Designing a nanobody against a TlpA family disulfide reductase

The target was a TlpA family protein disulfide reductase from Prevotellaceae, possibly a single domain of it, with this sequence: MKKILLLLGLLLCVASQMMAQDKVVPMYRIGRHYFSKELPMDEAFKISSSIMALADKDGNRVVNLLVGDDFKVPQSIKKYEIPFEKVLNGEQLEEGVQNFEKMKRLISSTDVEKFIVGKALPDDFSEKDIDGKTWTKDGLKGRVTVINVWYSGCGPCRREMPMLSAWKDKYPDVQFVSANFENVDKVKQITEKEGFNWTHIANDTYFTKRVGNEGYPLTIVVDKDGVVRYCKHGANDNNVSSEILQLIEKLVGCC

The binder, a 116-residue nanobody, started as: QLQLVESGGGLVQAGGSMRLSCAASGTITEYQMGWHRQAPGKQRELVAKIFLDLTAYDDSVKGRFTISRDNTKNTVYLQMNSLKVEDTAVYYCAAIGVEEPLIKYWGQGTQVTVSS

The predicted pose of the binder on its target:
């Protein structure tokens, strides 16, 4: 009986290891096809001039090479292709790519009213944070709100998160809300890792559509009446941070 | 925000060599760096690109041009050898975000004129 129990334990251990090795961590995504690390990176890089970094839920990085819809896998690289059913976290990676392409289409085809300093937030919206709370235009009124629009691919956005967290510590009566077009799991993964202590909207379309092609981050300050008082693109330096904090101080102290 | 400033352009005889430089105002390791060119009456086209240690070239310049980077100086170079009259163009340095692909920064350009 002891030898049989030890053999069953070993067989379960081996089966578990084999099941873990049934999936492959991809190195590249090209079109809708995934490739192993054995594909020489110089061959992959020649296929596309546009690269987007992806990360799965486990932190594995994938180089997404952007190609047109008519892309066909060259015969020379087919031996490196991983069948999709064997791609570790493949459905999650595809969802992330589809969400990013949705965002690109929103900003390239949209005829939305941009944020204008001195005007109310344009249009109604209903955006849900990662804790399930719904945020609306009228729901912001009564408090100063600072909005930071970001996404996981924005290095400058991520580098400023410690500084943004310190703003919230200083102004507990201000609503500090981030907005991100990516899904809840991606937003949670990054904000927890970075200690980014704001409220985080995920699956955002409203704020993302209004970033346009000027890039990230976008910082917006909204007063107690729902009027935009600040709207600028780009990472915050010491001068920009001072400008925003002075504005927050004024708006909190005012009527 | 990344500012790019090209230098090193000018007039050169066919068969000659020229080196372009692109100085960035900050760290370039987050970007796919590249050189593009625009000849009169033509669209801007990619010439060479570099990400990490990986390089790629347009077929028309392969074997004649070499892109390189110095991350400690935040500078990208384009070494152009065996220049031809058809290489005459305005050359632009570009930085395209890898972790922020909507971010694209362009230099003002530097003229390269290859005389016969």
């Amino acid at each position: 009986m002891k030898k049989i129990l030890l053999l069953l334990g070993l067989l379960l251990c081996v089966a578990s290891q084999m099941m873990a090795q049934d999936k492959v961590v991809p190195m590249y995504r090209i079109g809708r096809h995934y490739f192993s690390k054995e594909l020489p990176m110089d061959e992959a890089f020649k296929i596309s001039s546009s690269i987007m970094a992806l990360a799965d839920k486990d932190g594995n990085r994938v180089v997404n090479l952007l190609v047109g819809d008519d892309f066909k896998v060259p015969q020379s690289i087919k031996k490196y292709e991983i069948p999709f059913e064997k791609v570790l976290n493949g459905e999650q990676l595809e969802e992330g790519v589809q969400n990013f392409e949705k965002m690109k289409r929103l900003i390239s085809s949209t005829d939305v009213e941009k944020f204008i300093v001195g005007k109310a937030l344009p249009d109604d919206f209903s955006e849900k944070d990662i804790d399930g709370k719904t945020w609306t235009k009228d729901g912001l009124k009564g408090r100063v709100t600072v909005i930071n629009v970001w996404y996981s691919g924005c290095g400058p956005c991520r580098r400023e998160m410690p500084m943004l967290s310190a703003w919230k510590d200083k102004y507990p009566d201000v609503q500090f809300v981030s907005a991100n077009f990516e899904n809840v799991d991606k937003v949670k993964q990054i904000t927890e890792k970075e200690g980014f202590n704001w409220t985080h909207i995920a699956n955002d379309t409203y704020f993302t559509k209004r970033v346009g092609n000027e890039g990230y981050p976008l910082t917006i300050v909204v007063d107690k009446d729902g009027v935009v008082r600040y709207c600028k693109h780009g990472a915050n330096d010491n001068n920009v941070s001072s400008e925003i904090l002075q504005l927050i101080e004024k708006l909190v102290g005012c009527c | 925000q990344l500012q790019l400033v090209e230098s090193g352009g000018g007039l050169v005889q066919a068969g000659g060599s020229m080196r372009l430089s692109c100085a960035a105002s900050g760290t370039i390791t987050e970007y796919q760096m590249g050189w593009h060119r625009q000849a009169p009456g033509k669209q801007r086209e990619l010439v060479a690109k570099i990400f990490l240690d990986l390089t790629a070239y347009d077929d028309s310049v392969k074997g004649r041009f070499t892109i390189s980077r110095d991350n400690t100086k935040n500078t990208v170079y384009l070494q152009m050898n065996s220049l031809k009259v058809e290489d005459t163009a305005v050359y632009y340095c570009a930085a395209i975000g890898v972790e922020e692909p909507l971010i694209k920064y362009w230099g003002q350009g530097t003229q390269v004129t290859v005389s016969s």

Numbering runs sequentially along each chain, without an antibody scheme. The target's site included helix residues M41, F45, F100 and M103, strand residues S49 to A53 and R61, and loop residues Y151, G215 and Y216. The nanobody faced it with its binding loops, CDR1, CDR2 and CDR3. All structures and binding outcomes here were computed, not measured. Each design was built on the best so far, called the current lead.

The first design combined Q32L and I50L, and was predicted to bind worse than the starting nanobody. In CDR1, Q32 had rested against target I51, while I50 in CDR2 had no consistent contact. The variant could not be placed reliably on the target, so its contacts offered no explanation.

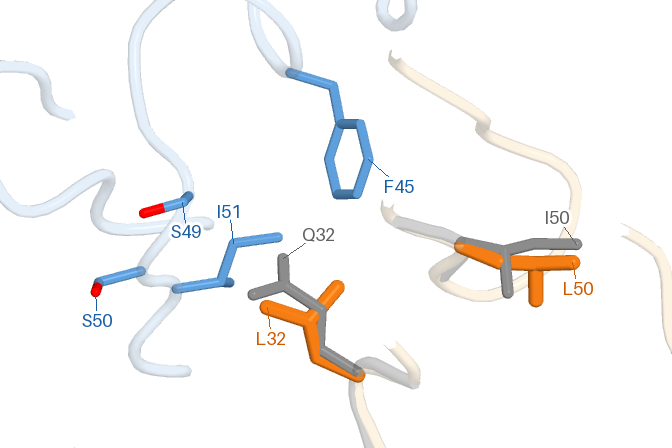
Q32L and I50L overlaid on the earlier pose near target F45, S50 and I51, with old side chains gray, new ones orange and target residues blue. Here and below, any dashes link polar atoms that lie close in one sampled model; the text counts only contacts that most of the models share.

Engineered into the current lead, Q32I and E99D greatly loosened predicted binding. Q32 had touched target I51, and E99 in CDR3 had formed a salt bridge with target R61. Aspartate keeps the charge but is one carbon shorter, so it may have lacked the reach, though no dependable pose emerged to show this.

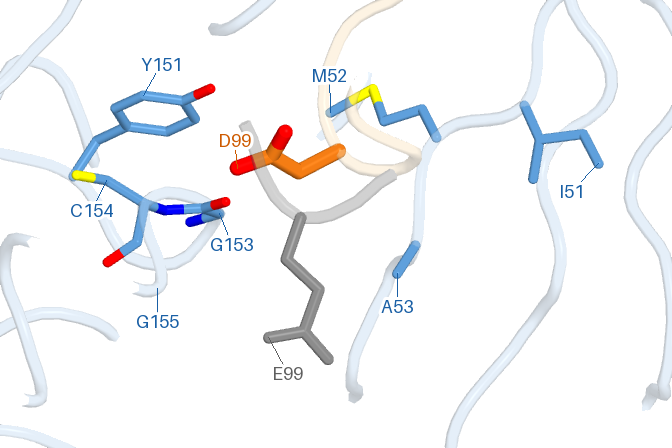
E99D overlaid on the earlier pose near target A53, Y151 and G153.

According to the model, Q32M with P101L likely diminished binding sharply. Besides altering the contact with target I51, this design removed a proline nestled against target M52 and F100. Leucine is also hydrophobic, but lacks the ring that restrains the backbone and perhaps shaped CDR3. The new pose was uncertain.

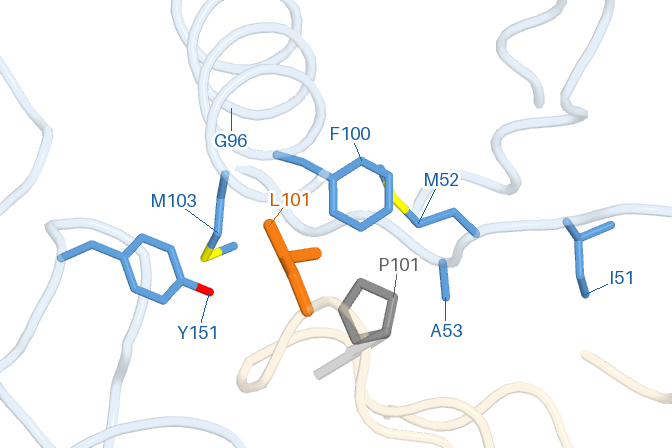
P101L beside target M52, F100 and M103.

In this model, L54I, T55V and A56I appeared to leave the nanobody far worse at binding. L54 had lain against target M41, D42 and F45, with A56 also meeting that phenylalanine and T55 only grazing it. Adding isoleucines, which branch next to the backbone, may have crowded CDR2, although the variant's placement was unresolved.

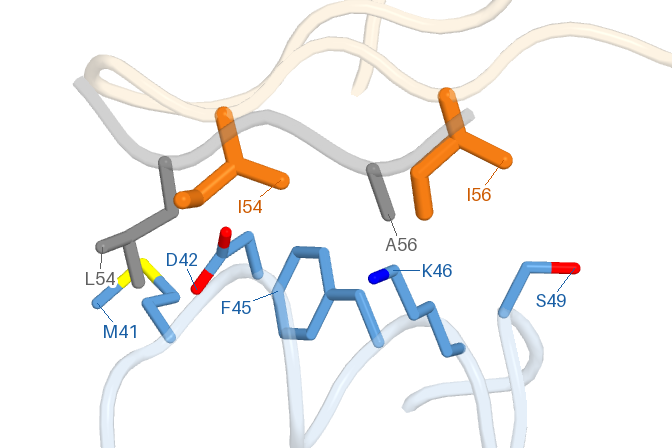
L54I and A56I near target M41, D42 and F45.

Versus the current lead, a design carrying Y57D, V98I and E100N was predicted to bind better. I98 kept valine's backbone hydrogen bond to target A53 and, being larger, also packed against it. E100 had hydrogen-bonded to target Y151 and touched target C154 and Y216, whereas the neutral N100 met target M103. Position 57 had no steady contact in either form.

The pose also shifted: F51 gained target M52, A53 and V63, while L54 lost target F45 and L102 lost target M103. Closer packing along the strand may have helped, but no mutation was tested alone. All three were carried forward.

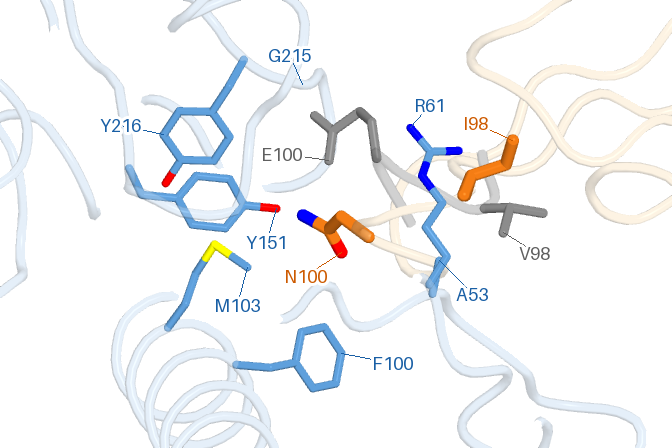
V98I and E100N with target A53, M103, Y151 and Y216.

Introduced into this new lead, F51N and L54V severely loosened modelled binding. F51 had covered target I51, M52, A53 and V63, and L54 had reached target M41. No convincing pose remained, plausibly because a small polar amide and a shortened aliphatic chain covered this hydrophobic surface poorly.

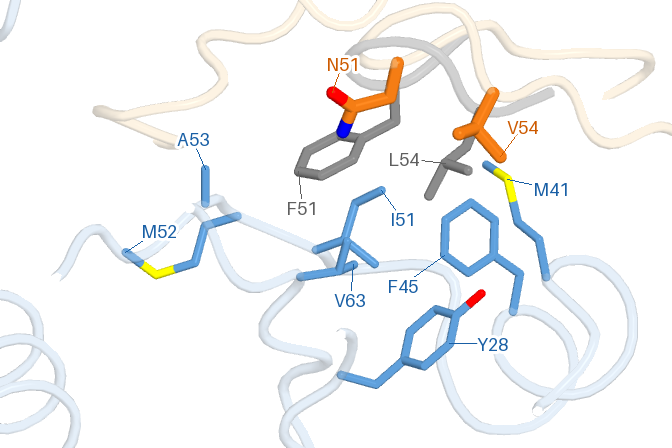
F51N and L54V overlaid on the earlier pose near target M41, I51, M52 and V63.

The model suggested that Q32W with L52E greatly diminished binding. In the current lead, Q32 hydrogen-bonded to the backbone of target I51, and L52 leaned on target R61. Glutamate might seem a natural partner for arginine, but no trustworthy pose supported that pairing. Tryptophan may simply have been too bulky.

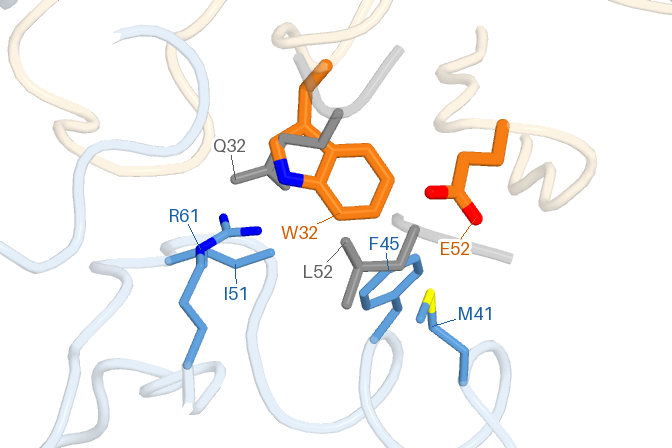
Q32W and L52E near target F45, I51 and R61.

D57Y and E99F appeared, in the model, to make a much poorer binder. The first restored the original tyrosine at a position without steady contact. The second put an aromatic ring where glutamate had sat against target G153, making it the likelier cause, though the new geometry was too uncertain to tell.

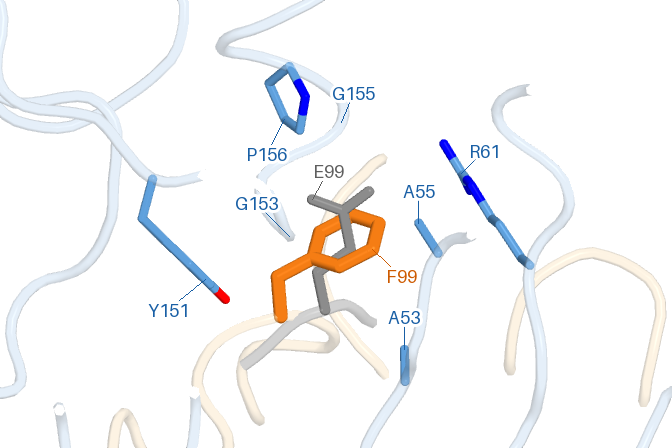
E99F near target R61, Y151 and G153.

Compared with the current lead, D57K with P101W was predicted to bind far worse. D57 had no regular partner, whereas P101 still fitted against target M52 and F100. The variant found no reliable pose. As with leucine, a larger hydrophobic residue seemed a poor substitute for proline's compact ring.

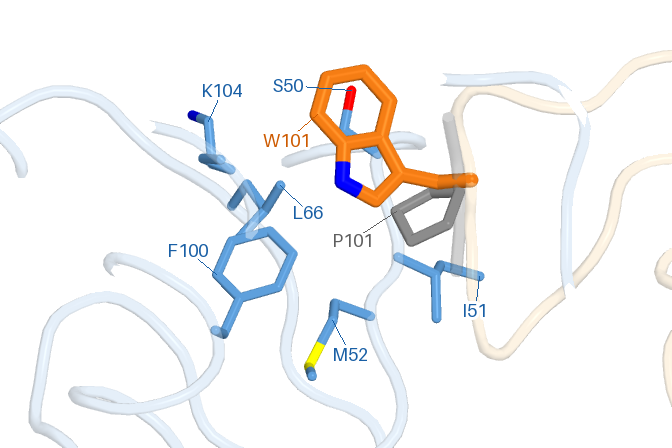
P101W beside target M52, L66 and F100.

Built into the current lead, Q32L and L52D tightened predicted binding. L32 gave up glutamine's hydrogen bond to the target I51 backbone and packed against target F45 and S50, a plausible home for a nonpolar side chain. D52 lost leucine's contact with target R61 and found no steady replacement.

As the pose moved, E30 switched its salt bridge from target R159 to target R61. K49 traded a hydrogen bond to the target backbone at S49 for one at F45 and met target K46, while F51 left target M52. Both mutations were carried forward. Q32L had fared worse alongside I50L, so its value may have depended on its partner and the surrounding sequence.

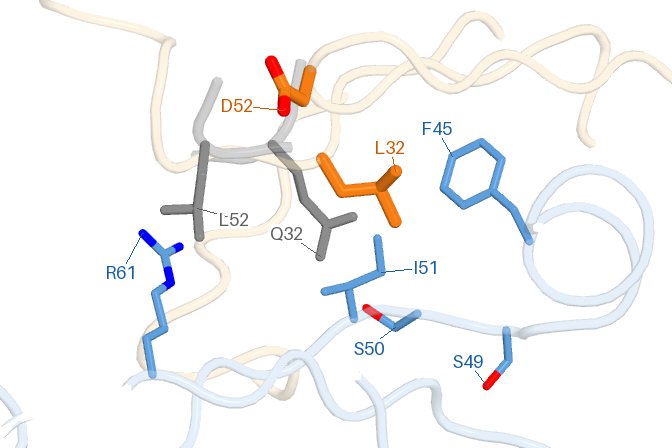
Q32L and L52D with target F45, S50, I51 and R61.

From the model's account, I50Y with P101K likely diminished binding greatly. I50 had only brushed target F45, while P101 had lain among target M52, L66 and F100. Burying lysine's charge there would probably be costly, but without a credible pose, a penalty from the tyrosine could not be excluded.

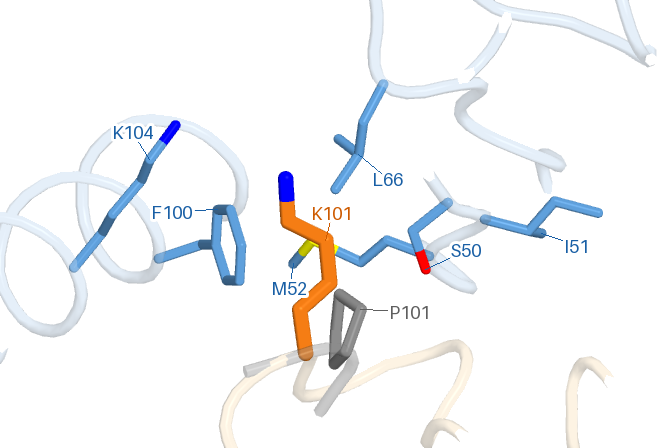
P101K overlaid on the earlier pose near target M52, L66 and F100.

In this model, E30L, L102F and I103V left the nanobody much worse at binding. L30 lost the salt bridge to target R61. I103 had packed against target G215 and Y216, but the shorter valine merely skimmed the glycine. F102 met the same target residues as leucine had: F100, M103, K104 and I107. The pose shifted too, removing K49's packing against target K46 and I98's against target A53. The losses at positions 30 and 103 seemed the likeliest causes.

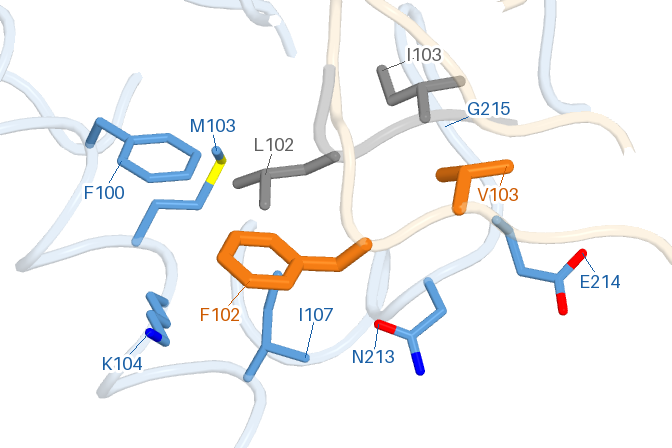
L102F and I103V near target F100, M103, I107 and G215.

Against the current lead, I98Y with N100H was predicted to bind far worse. I98 had contacted target I51 and A53, with a backbone hydrogen bond to the latter, and N100 by then touched and hydrogen-bonded to target Y151. Larger rings may have disrupted this fit, although no clear pose was obtained.

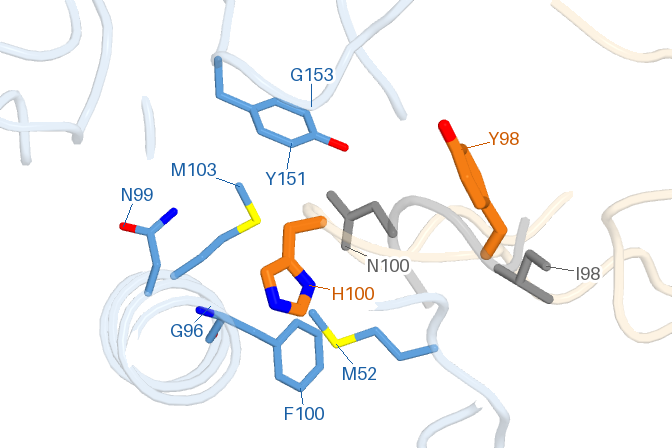
I98Y and N100H overlaid on the earlier pose near target M52, F100 and Y151.

Added to the current lead, L54F and A56M roughly preserved predicted binding. Position 54 still met target M41 and F45, and position 56 still met target F45 and K46, though K49 lost its packing against target K46. This patch seemed to accept larger side chains without rewarding them, and the mutations were not kept.

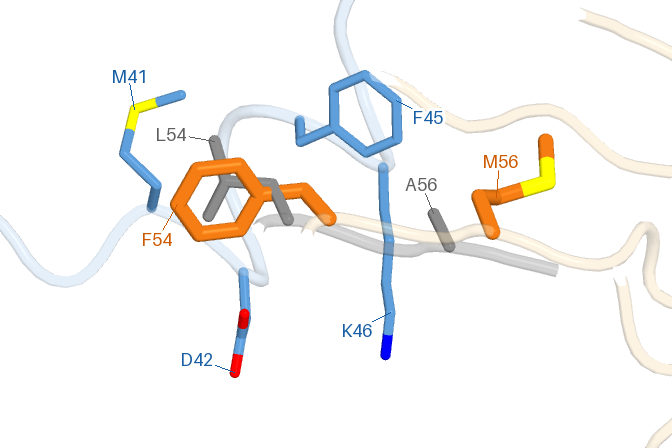
L54F and A56M beside target M41, F45 and K46.

The best design overall carried Q32L, L52D, Y57D, V98I and E100N. It was predicted to bind far better than the start, with moderate confidence in its modelled interface. Its sequence was: QLQLVESGGGLVQAGGSMRLSCAASGTITEYLMGWHRQAPGKQRELVAKIFDDLTADDDSVKGRFTISRDNTKNTVYLQMNSLKVEDTAVYYCAAIGIENPLIKYWGQGTQVTVSS

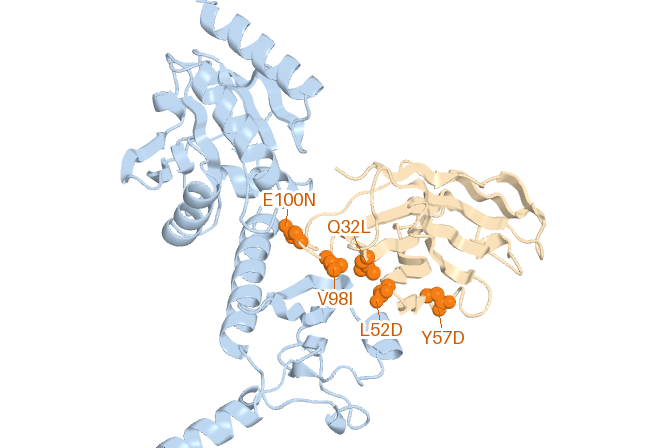
The final complex, with the target pale blue, the binder pale orange and side chains that differ from the start as orange spheres.

The predictions favored hydrophobic coverage of two patches. Binder L32, F51, L54 and A56 gathered around target F45, while P101 and L102 covered the surface around target F100. Aliphatic residues flanked these, with I98 on the target strand at A53 and I103 against target G215 and Y216. Polar contacts completed the interface: acidic E30 and framework D59 paired with target R61 and K46 respectively, K49 hydrogen-bonded to target S48 and the target F45 backbone, and the small amide N100 met target Y151.

Because mutations came in groups, the preferences at single positions remained inferences. The predictions favored keeping proline at binder position 101, phenylalanine at 51, isoleucine at 103 and glutamate at 30 and 99. They disfavored designs with tryptophan at 32, rings at 98 and 100, or added branching near the backbone at 54 to 56, while tolerating phenylalanine at 54 with methionine at 56.